# Substitutions in a minibinder for ATP synthase subunit delta

The starting design is a 64-residue minibinder that lays one strand along a target strand and one helix against a target helix. Its target is ATP synthase subunit delta from Myxococcota. All structures and outcomes here come from computation, not experiment.

Target sequence: MSTSAIGRRYANALLELANEKKLTPRVQKDLNSFAETWKANAELRAVFENPKISLEAQKKVLTAVLDRLAASPLTKNTLKLLVDRGRLAEIVAIAASFDELASLEAGTVTAEVTSATALPEPYYAQLKAALEASTGKKVILVKKQDPSLIAGIVTRVGDQVIDGSVRTRLNELREGLLSN

Starting binder: NNEAENGEPILMRFEAILYKDGEPVGKLIIEEARTRIKIEMVMDPEYFEETFQRMLKIKPEVLQ

Backbone model:
Amino acid sequence: MSTSAIGRRYANALLELANEKKLTPRVQKDLNSFAETWKANAELRAVFENPKISLEAQKKVLTAVLDRLAASPLTKNTLKLLVDRGRLAEIVAIAASFDELASLEAGTVTAEVTSATALPEPYYAQLKAALEASTGKKVILVKKQDPSLIAGIVTRVGDQVIDGSVRTRLNELREGLLSN
Amino acid sequence: NNEAENGEPILMRFEAILYKDGEPVGKLIIEEARTRIKIEMVMDPEYFEETFQRMLKIKPEVLQ
Repeated sequence: MSTSAIGRRYANALLELANEKKLTPRVQKDLNSFAETWKANAELRAVFENPKISLEAQKKVLTAVLDRLAASPLTKNTLKLLVDRGRLAEIVAIAASFDELASLEAGTVTAEVTSATALPEPYYAQLKAALEASTGKKVILVKKQDPSLIAGIVTRVGDQVIDGSVRTRLNELREGLLSN
Repeated sequence: NNEAENGEPILMRFEAILYKDGEPVGKLIIEEARTRIKIEMVMDPEYFEETFQRMLKIKPEVLQ
């Protein structure tokens, strides 16, 4: 089950509140700092996964960490609500969703590019420039490799997605017509 | 699904397979949401430069 849909709902709500209070850059920084701390610290994660630790005790631990990070009261109150709902483990997804939503407001878009092998760097620069020209926004590239894409292309030529979309059918016709 | 990994609605999904002399030399999948674009690119190394440049020219429905 994808947890990103739930994380998006929390991120949207927090972004609306952060905008109303004009704290969006601060909350963005706070969430990213805490998410990095969460990813780096298994003892921290264990506190929130232990059913023998009360919510009150969990919130005290959370507050101590957030105080060391100098997090805003809005961030602290929001993360305490996540503890109440048993959802603090979703903080990495929430922070990622919040960051992308805030990027929309700043006129940026994140482009995740996955290739079977790493592209030489000049080609990423050309792709970034093409995407910026097309979208009219600042583009942040996230580069990924997935060697299984080579096997997937071979399989998908023989087992093409059949969802009958006009775009899919048009693309099969277009290869010789539009690539001039 | 109709949602990106960040939970945004998917606005457009596009798939192209590029051929040269009847052989698949590249594949491009694009999934666009409001703040995120997800791109998968596969290119035959023998035809890499030509295939890459062709992919960049797929404009009106793909990159908006």

Binder strand 3 pairs with the backbone of target T110, E112 and T114 through I37, I39 and M41. On the binder helix, F48, F52, L56 and L63 cover a stretch that includes target Y123, L127 and L131. Residues belong to the binder unless marked as the target's, and each mutant is compared with the reference, the best design so far.

## 1. P60->M

What does P60->M do in the helix? It is predicted to improve binding and becomes the reference. Proline has no steady contact, whereas methionine reaches target A130 and A133 as the binder shifts. A flexible nonpolar chain plausibly suits these small alanines, and removing proline may help the helix.

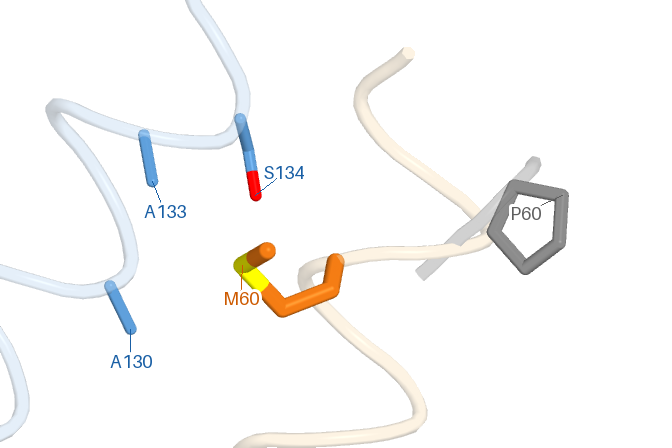
P60->M near target A130, A133 and S134, with the old side chain gray, the new one orange and target residues blue. In every panel, a dashed line is a polar contact in that particular model; the description keeps to bonds found in a majority of the models.

## 2. I37->N

How does strand 3 take I37->N? The mutant comes out far behind in the prediction, with no reliable placement on the target. Isoleucine rests against target V109 and A111, a nonpolar patch that probably offers a polar amide little in exchange for losing water.

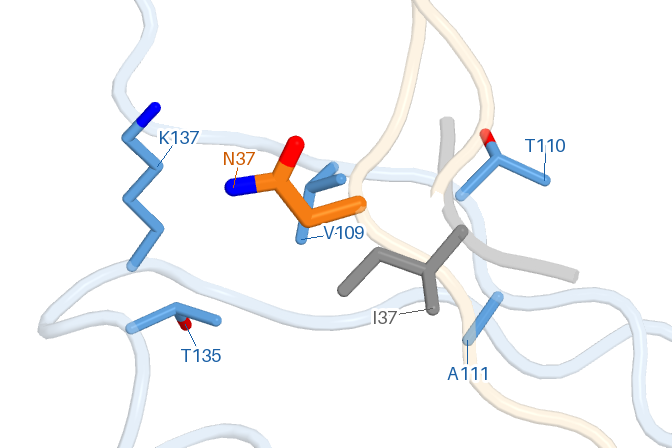
I37->N overlaid on the reference pose, by target V109, T110 and A111.

## 3. R13->L + R54->N

What follows from R13->L + R54->N? The pair is inferior by the score. Neither arginine has a steady target partner. In a shifted pose, L13 on strand 1 grazes target I162, helix residue N54 stays unengaged, and L56 leaves target Q126. Neither substitution can be singled out.

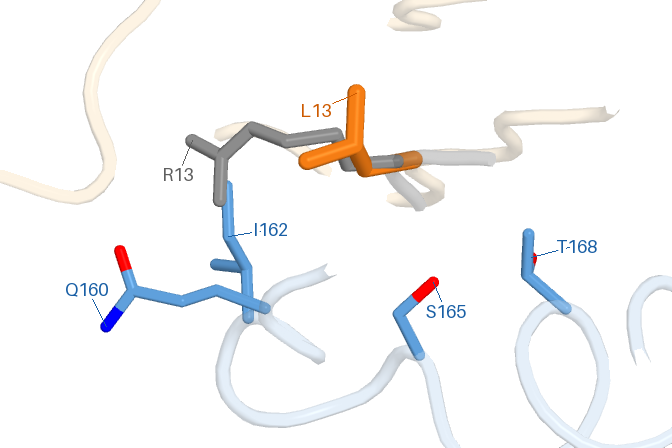
R13->L near target Q160, I162 and S165.

## 4. Y19->M + I39->T

Where does Y19->M + I39->T rank? It falls far behind in the prediction and yields no trustworthy pose. Y19 on strand 1 only brushes target R169, while I39 on strand 3 presses against target V113 and L131. The smaller, more polar threonine is the likelier cause, though it is not tested alone.

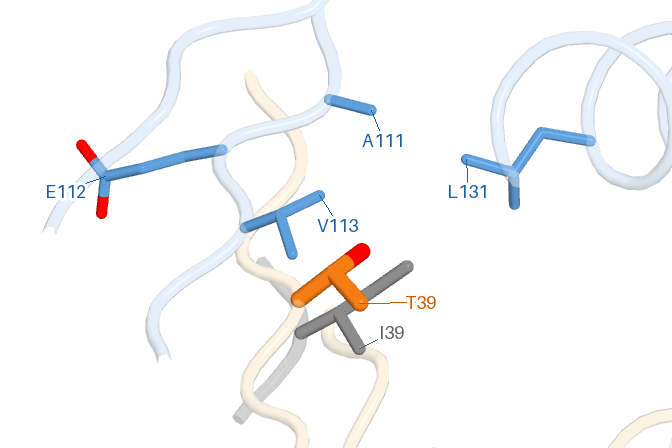
I39->T overlaid on the reference pose, by target V113 and L131.

## 5. D21->N + M60->N

What is the effect of D21->N + M60->N? It is predicted to impair binding. Loop position 21 makes no steady contact either way. N60 gives up methionine's hold on target A130 and A133, and L56 slips off target Q126 and L127, so looser helix packing may contribute.

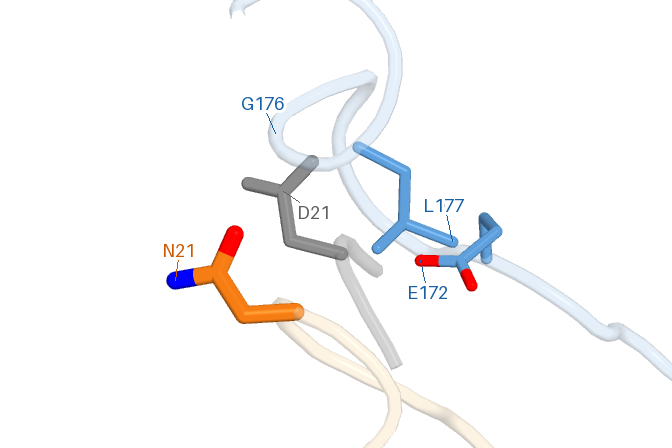
D21->N with target E172, G176 and L177.

## 6. T35->Y

How does T35->Y fare in the loop before strand 3? By the score, it is inferior. Tyrosine keeps threonine's contacts with target E100, S103 and L104 and the backbone bond to target T110. The pose moves, with gains and losses elsewhere that give no clear explanation.

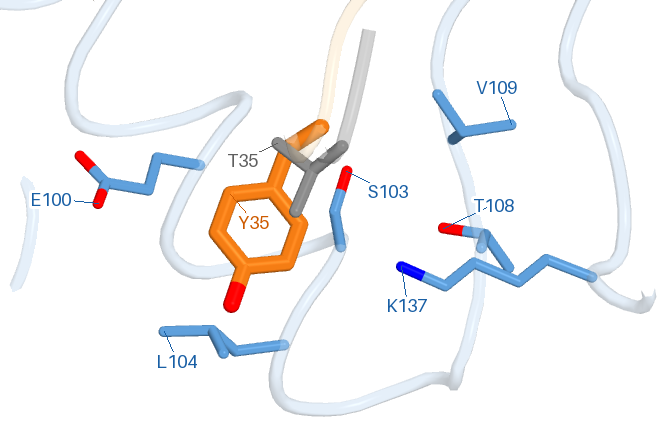
T35->Y beside target E100, S103 and L104.

## 7. E50->D + K59->H

What comes of E50->D + K59->H in the helix? Predicted binding is about the same, so the reference stays. Position 50 remains unengaged. Histidine keeps lysine's contact with target L127 and adds target L131, showing that an extra contact need not bring a net gain.

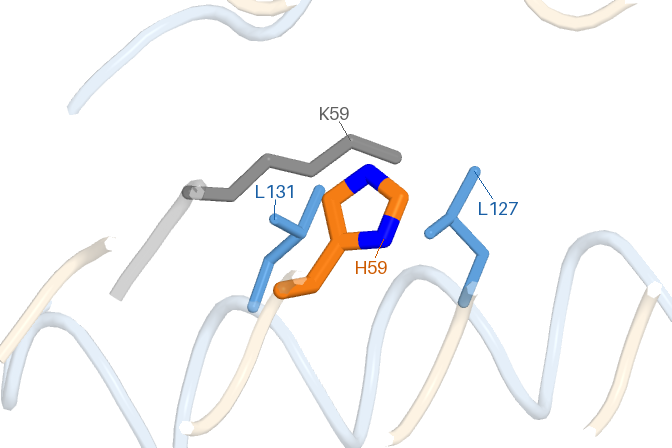
K59->H beside target L127 and L131.

## 8. T35->N + F48->P

How does the complex respond to T35->N + F48->P? The pair is predicted to destabilize it severely, leaving the pose uncertain. In the reference, T35 touches target E100, S103 and L104, and F48 covers target L119 and Y123. Proline removes that ring and may distort the helix, though this mutant cannot separate the two substitutions.

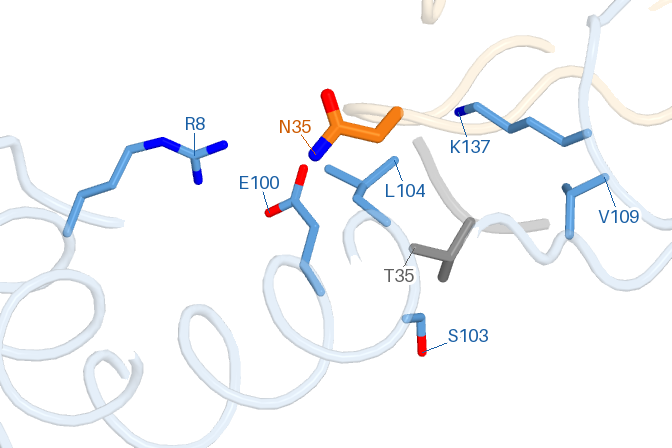
T35->N overlaid on the reference pose, by target E100, S103 and L104.

## 9. I17->L + E50->N

What happens with I17->L + E50->N? It comes out behind in the prediction. On strand 1, leucine reaches target R156 where isoleucine has no steady partner, and position 50 stays free. The binder shifts, however, and the lost hydrogen bonds from E49 and Q53 to target Y123 and Q126 may outweigh that gain.

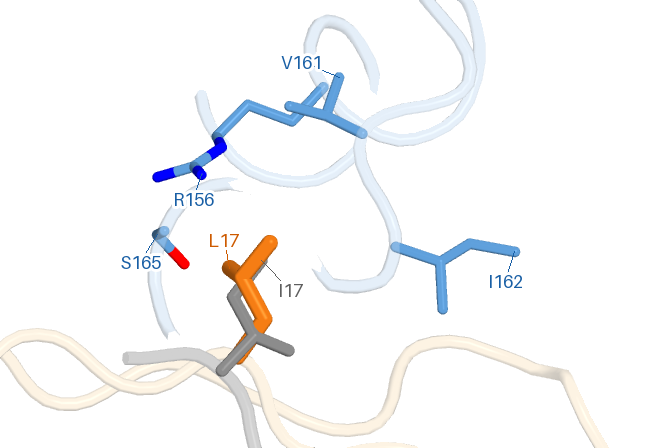
I17->L near target R156, V161 and I162.

## 10. I39->Y + E50->W

How does I39->Y + E50->W compare? It is far inferior by the score. Tyrosine keeps the strand pairing and isoleucine's contacts with target V113 and L131, adding target L127, while W50 finds no partner. The pose shifts and K59 leaves target L127. Crowding by the ring is possible, but the contacts alone do not explain so large a drop.

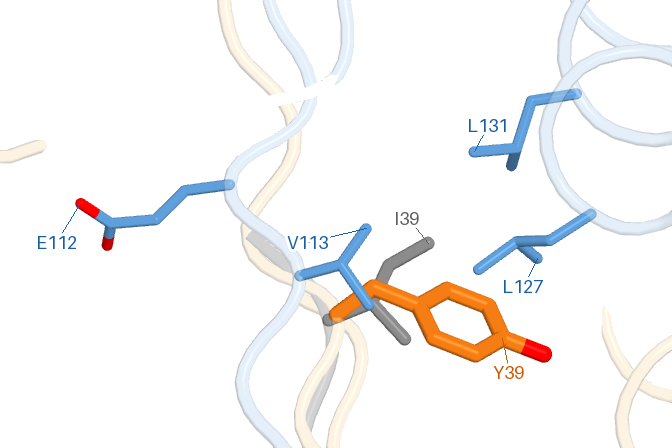
I39->Y among target V113, L127 and L131.

## 11. R13->M + E15->K

What does R13->M + E15->K do on strand 1? It is predicted to impair binding greatly, and no dependable pose emerges. Neither original residue steadily touches the target, so contacts offer no explanation. Altered charges could disturb the binder's own sheet.

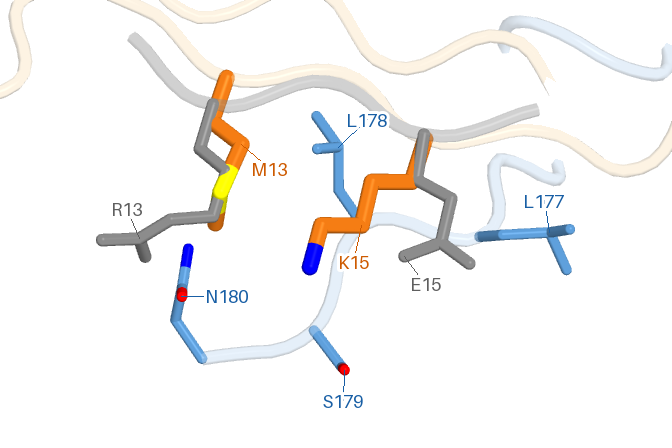
R13->M + E15->K overlaid on the reference pose, with target L177, L178, S179 and N180.

## 12. R36->H + M41->L

And R36->H + M41->L, both on strand 3? This mutant lands far behind in the prediction and cannot be placed with confidence. In the reference, R36 leans on target T110 and M41 pairs with the backbone of target T114. Either new shape might upset the strand's fit.

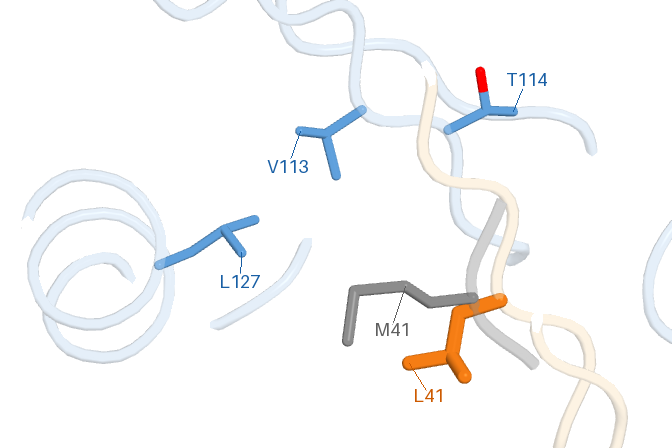
M41->L overlaid on the reference pose, by target V113, T114 and L127.

## 13. K27->F + F48->M

Where does K27->F + F48->M stand? It comes out ahead in the prediction, and both substitutions join the reference. On strand 2, phenylalanine meets target I153, where lysine has no steady contact. M48 keeps target Y123 but loses target L119. The shifted pose also brings Y19 onto target V166 and P24 onto target R169. Broader nonpolar coverage may help, but neither substitution is isolated.

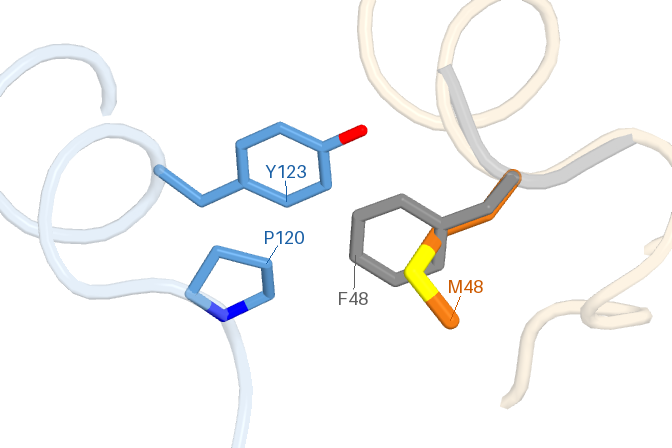
F48->M beside target P120 and Y123.

## 14. K59->I + L63->F

What does K59->I + L63->F do near the helix end? It is predicted to stabilize the complex, and both are carried forward. Position 59 moves from target L127 to target L131. Where leucine only skims the surface, F63 settles against target L131, S134 and T135. Together they probably bury this patch more fully.

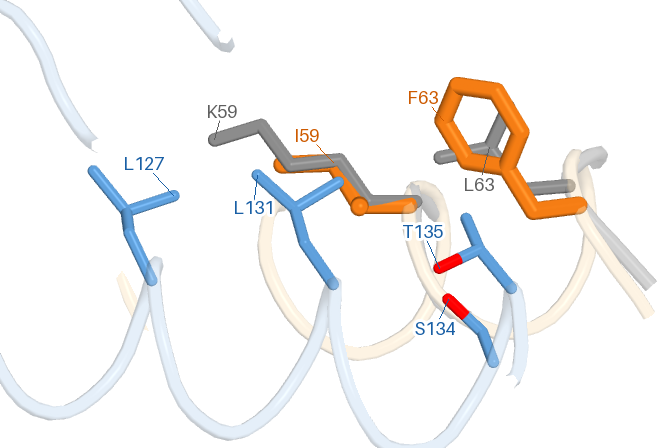
K59->I + L63->F against target L127, L131, S134 and T135.

## 15. T35->F + L56->R

How does T35->F + L56->R fare? It is about level by the score and is not kept. F35 adds packing against target E100, L101 and L104 to its backbone bond. R56 trades leucine's packing against target Q126 and L127 for glancing contact with target Q126 and A130. A gain and a loss may cancel.

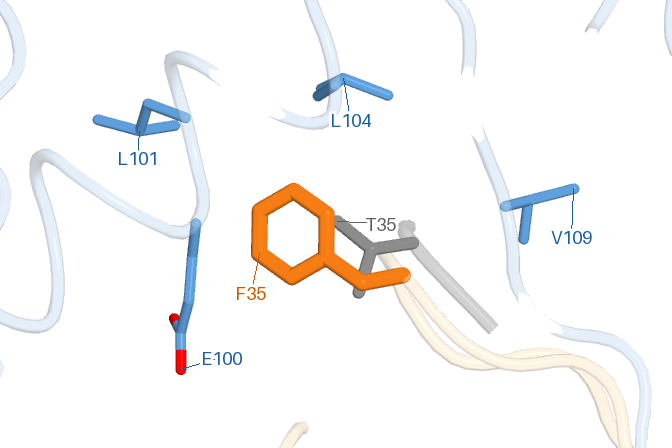
T35->F beside target E100, L101 and L104.

## 16. E40->T + M60->E

What results from E40->T + M60->E? Predicted binding hardly changes, and the reference stands. On strand 3, T40 still touches target L149 but loses the salt bridge to target R156. E60 only brushes target A130 and S134, replacing methionine's firmer contact. Why these losses cost so little in the shifted pose is unclear.

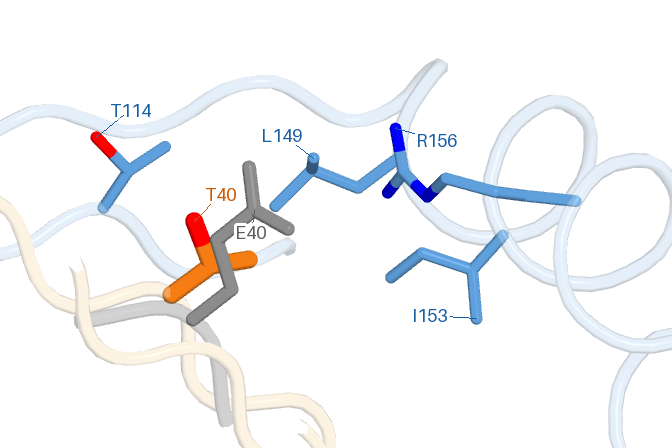
E40->T near target L149, I153 and R156.

## 17. T35->N

What does T35->N do alone? It roughly ties in the prediction and is not adopted. Both residues bond to target T110 through the backbone, which needs no particular side chain. This points toward F48->P as the problem in mutant 8, although the reference has since changed.

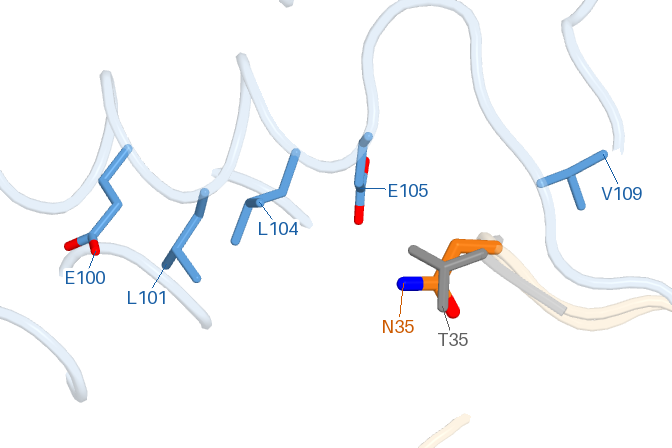
T35->N near target E100, L104 and V109.

## 18. N6->E + R36->I

How does N6->E + R36->I compare? The score is essentially unchanged, and the reference remains. Loop position 6 has no steady contact either way. Isoleucine keeps arginine's contact with target T110 and adds target E112, suggesting that position 36 needs no positive charge.

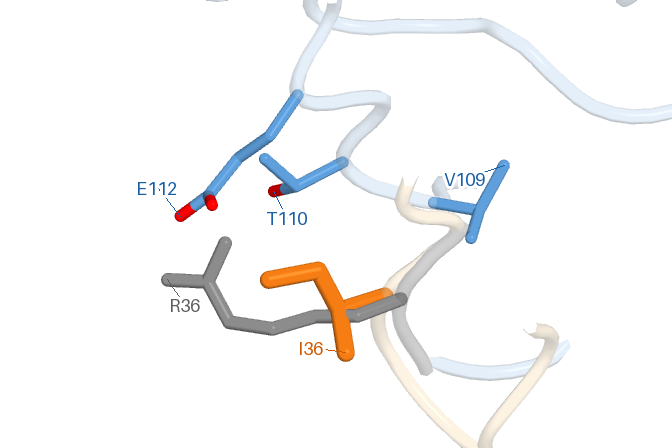
R36->I beside target V109, T110 and E112.

## What does this target want from a binder?

The best design is mutant 14, which carries K27->F + F48->M + K59->I + P60->M + L63->F. It comes out far ahead of the start in the prediction, with a confidently modelled interface.

Final binder: NNEAENGEPILMRFEAILYKDGEPVGFLIIEEARTRIKIEMVMDPEYMEETFQRMLKIIMEVFQ

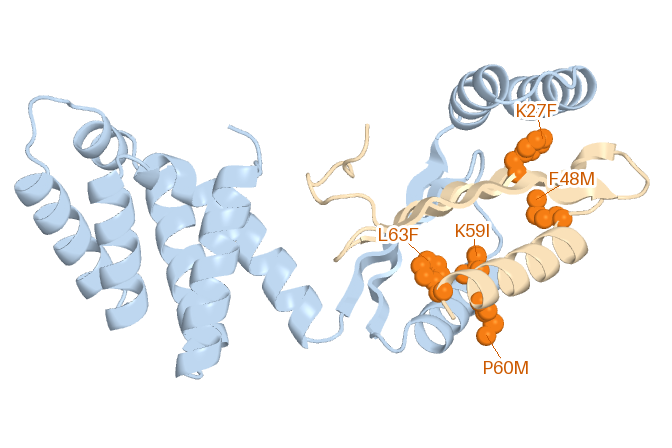
The final complex, with the target pale blue, the binder pale orange and side chains that differ from the start as orange spheres.

The predictions favor a strand paired with target T110 to T114, with I37 and I39 supplying branched nonpolar side chains and M41 retained. They also favor a hydrophobic helix face, where M48, F52, L56, I59, M60 and F63 cover target Y123 to T135, edged by hydrogen bonds from E49 and Q53. An aromatic residue appears to suit position 27, which lies against target V166, L170 and L173 in the final model.

They disfavor asparagine at 37 and, less sharply, tyrosine at the otherwise tolerant position 35. On evidence from paired substitutions only, they also argue against threonine or tyrosine at 39, proline at 48, R36->H + M41->L, and R13->M + E15->K.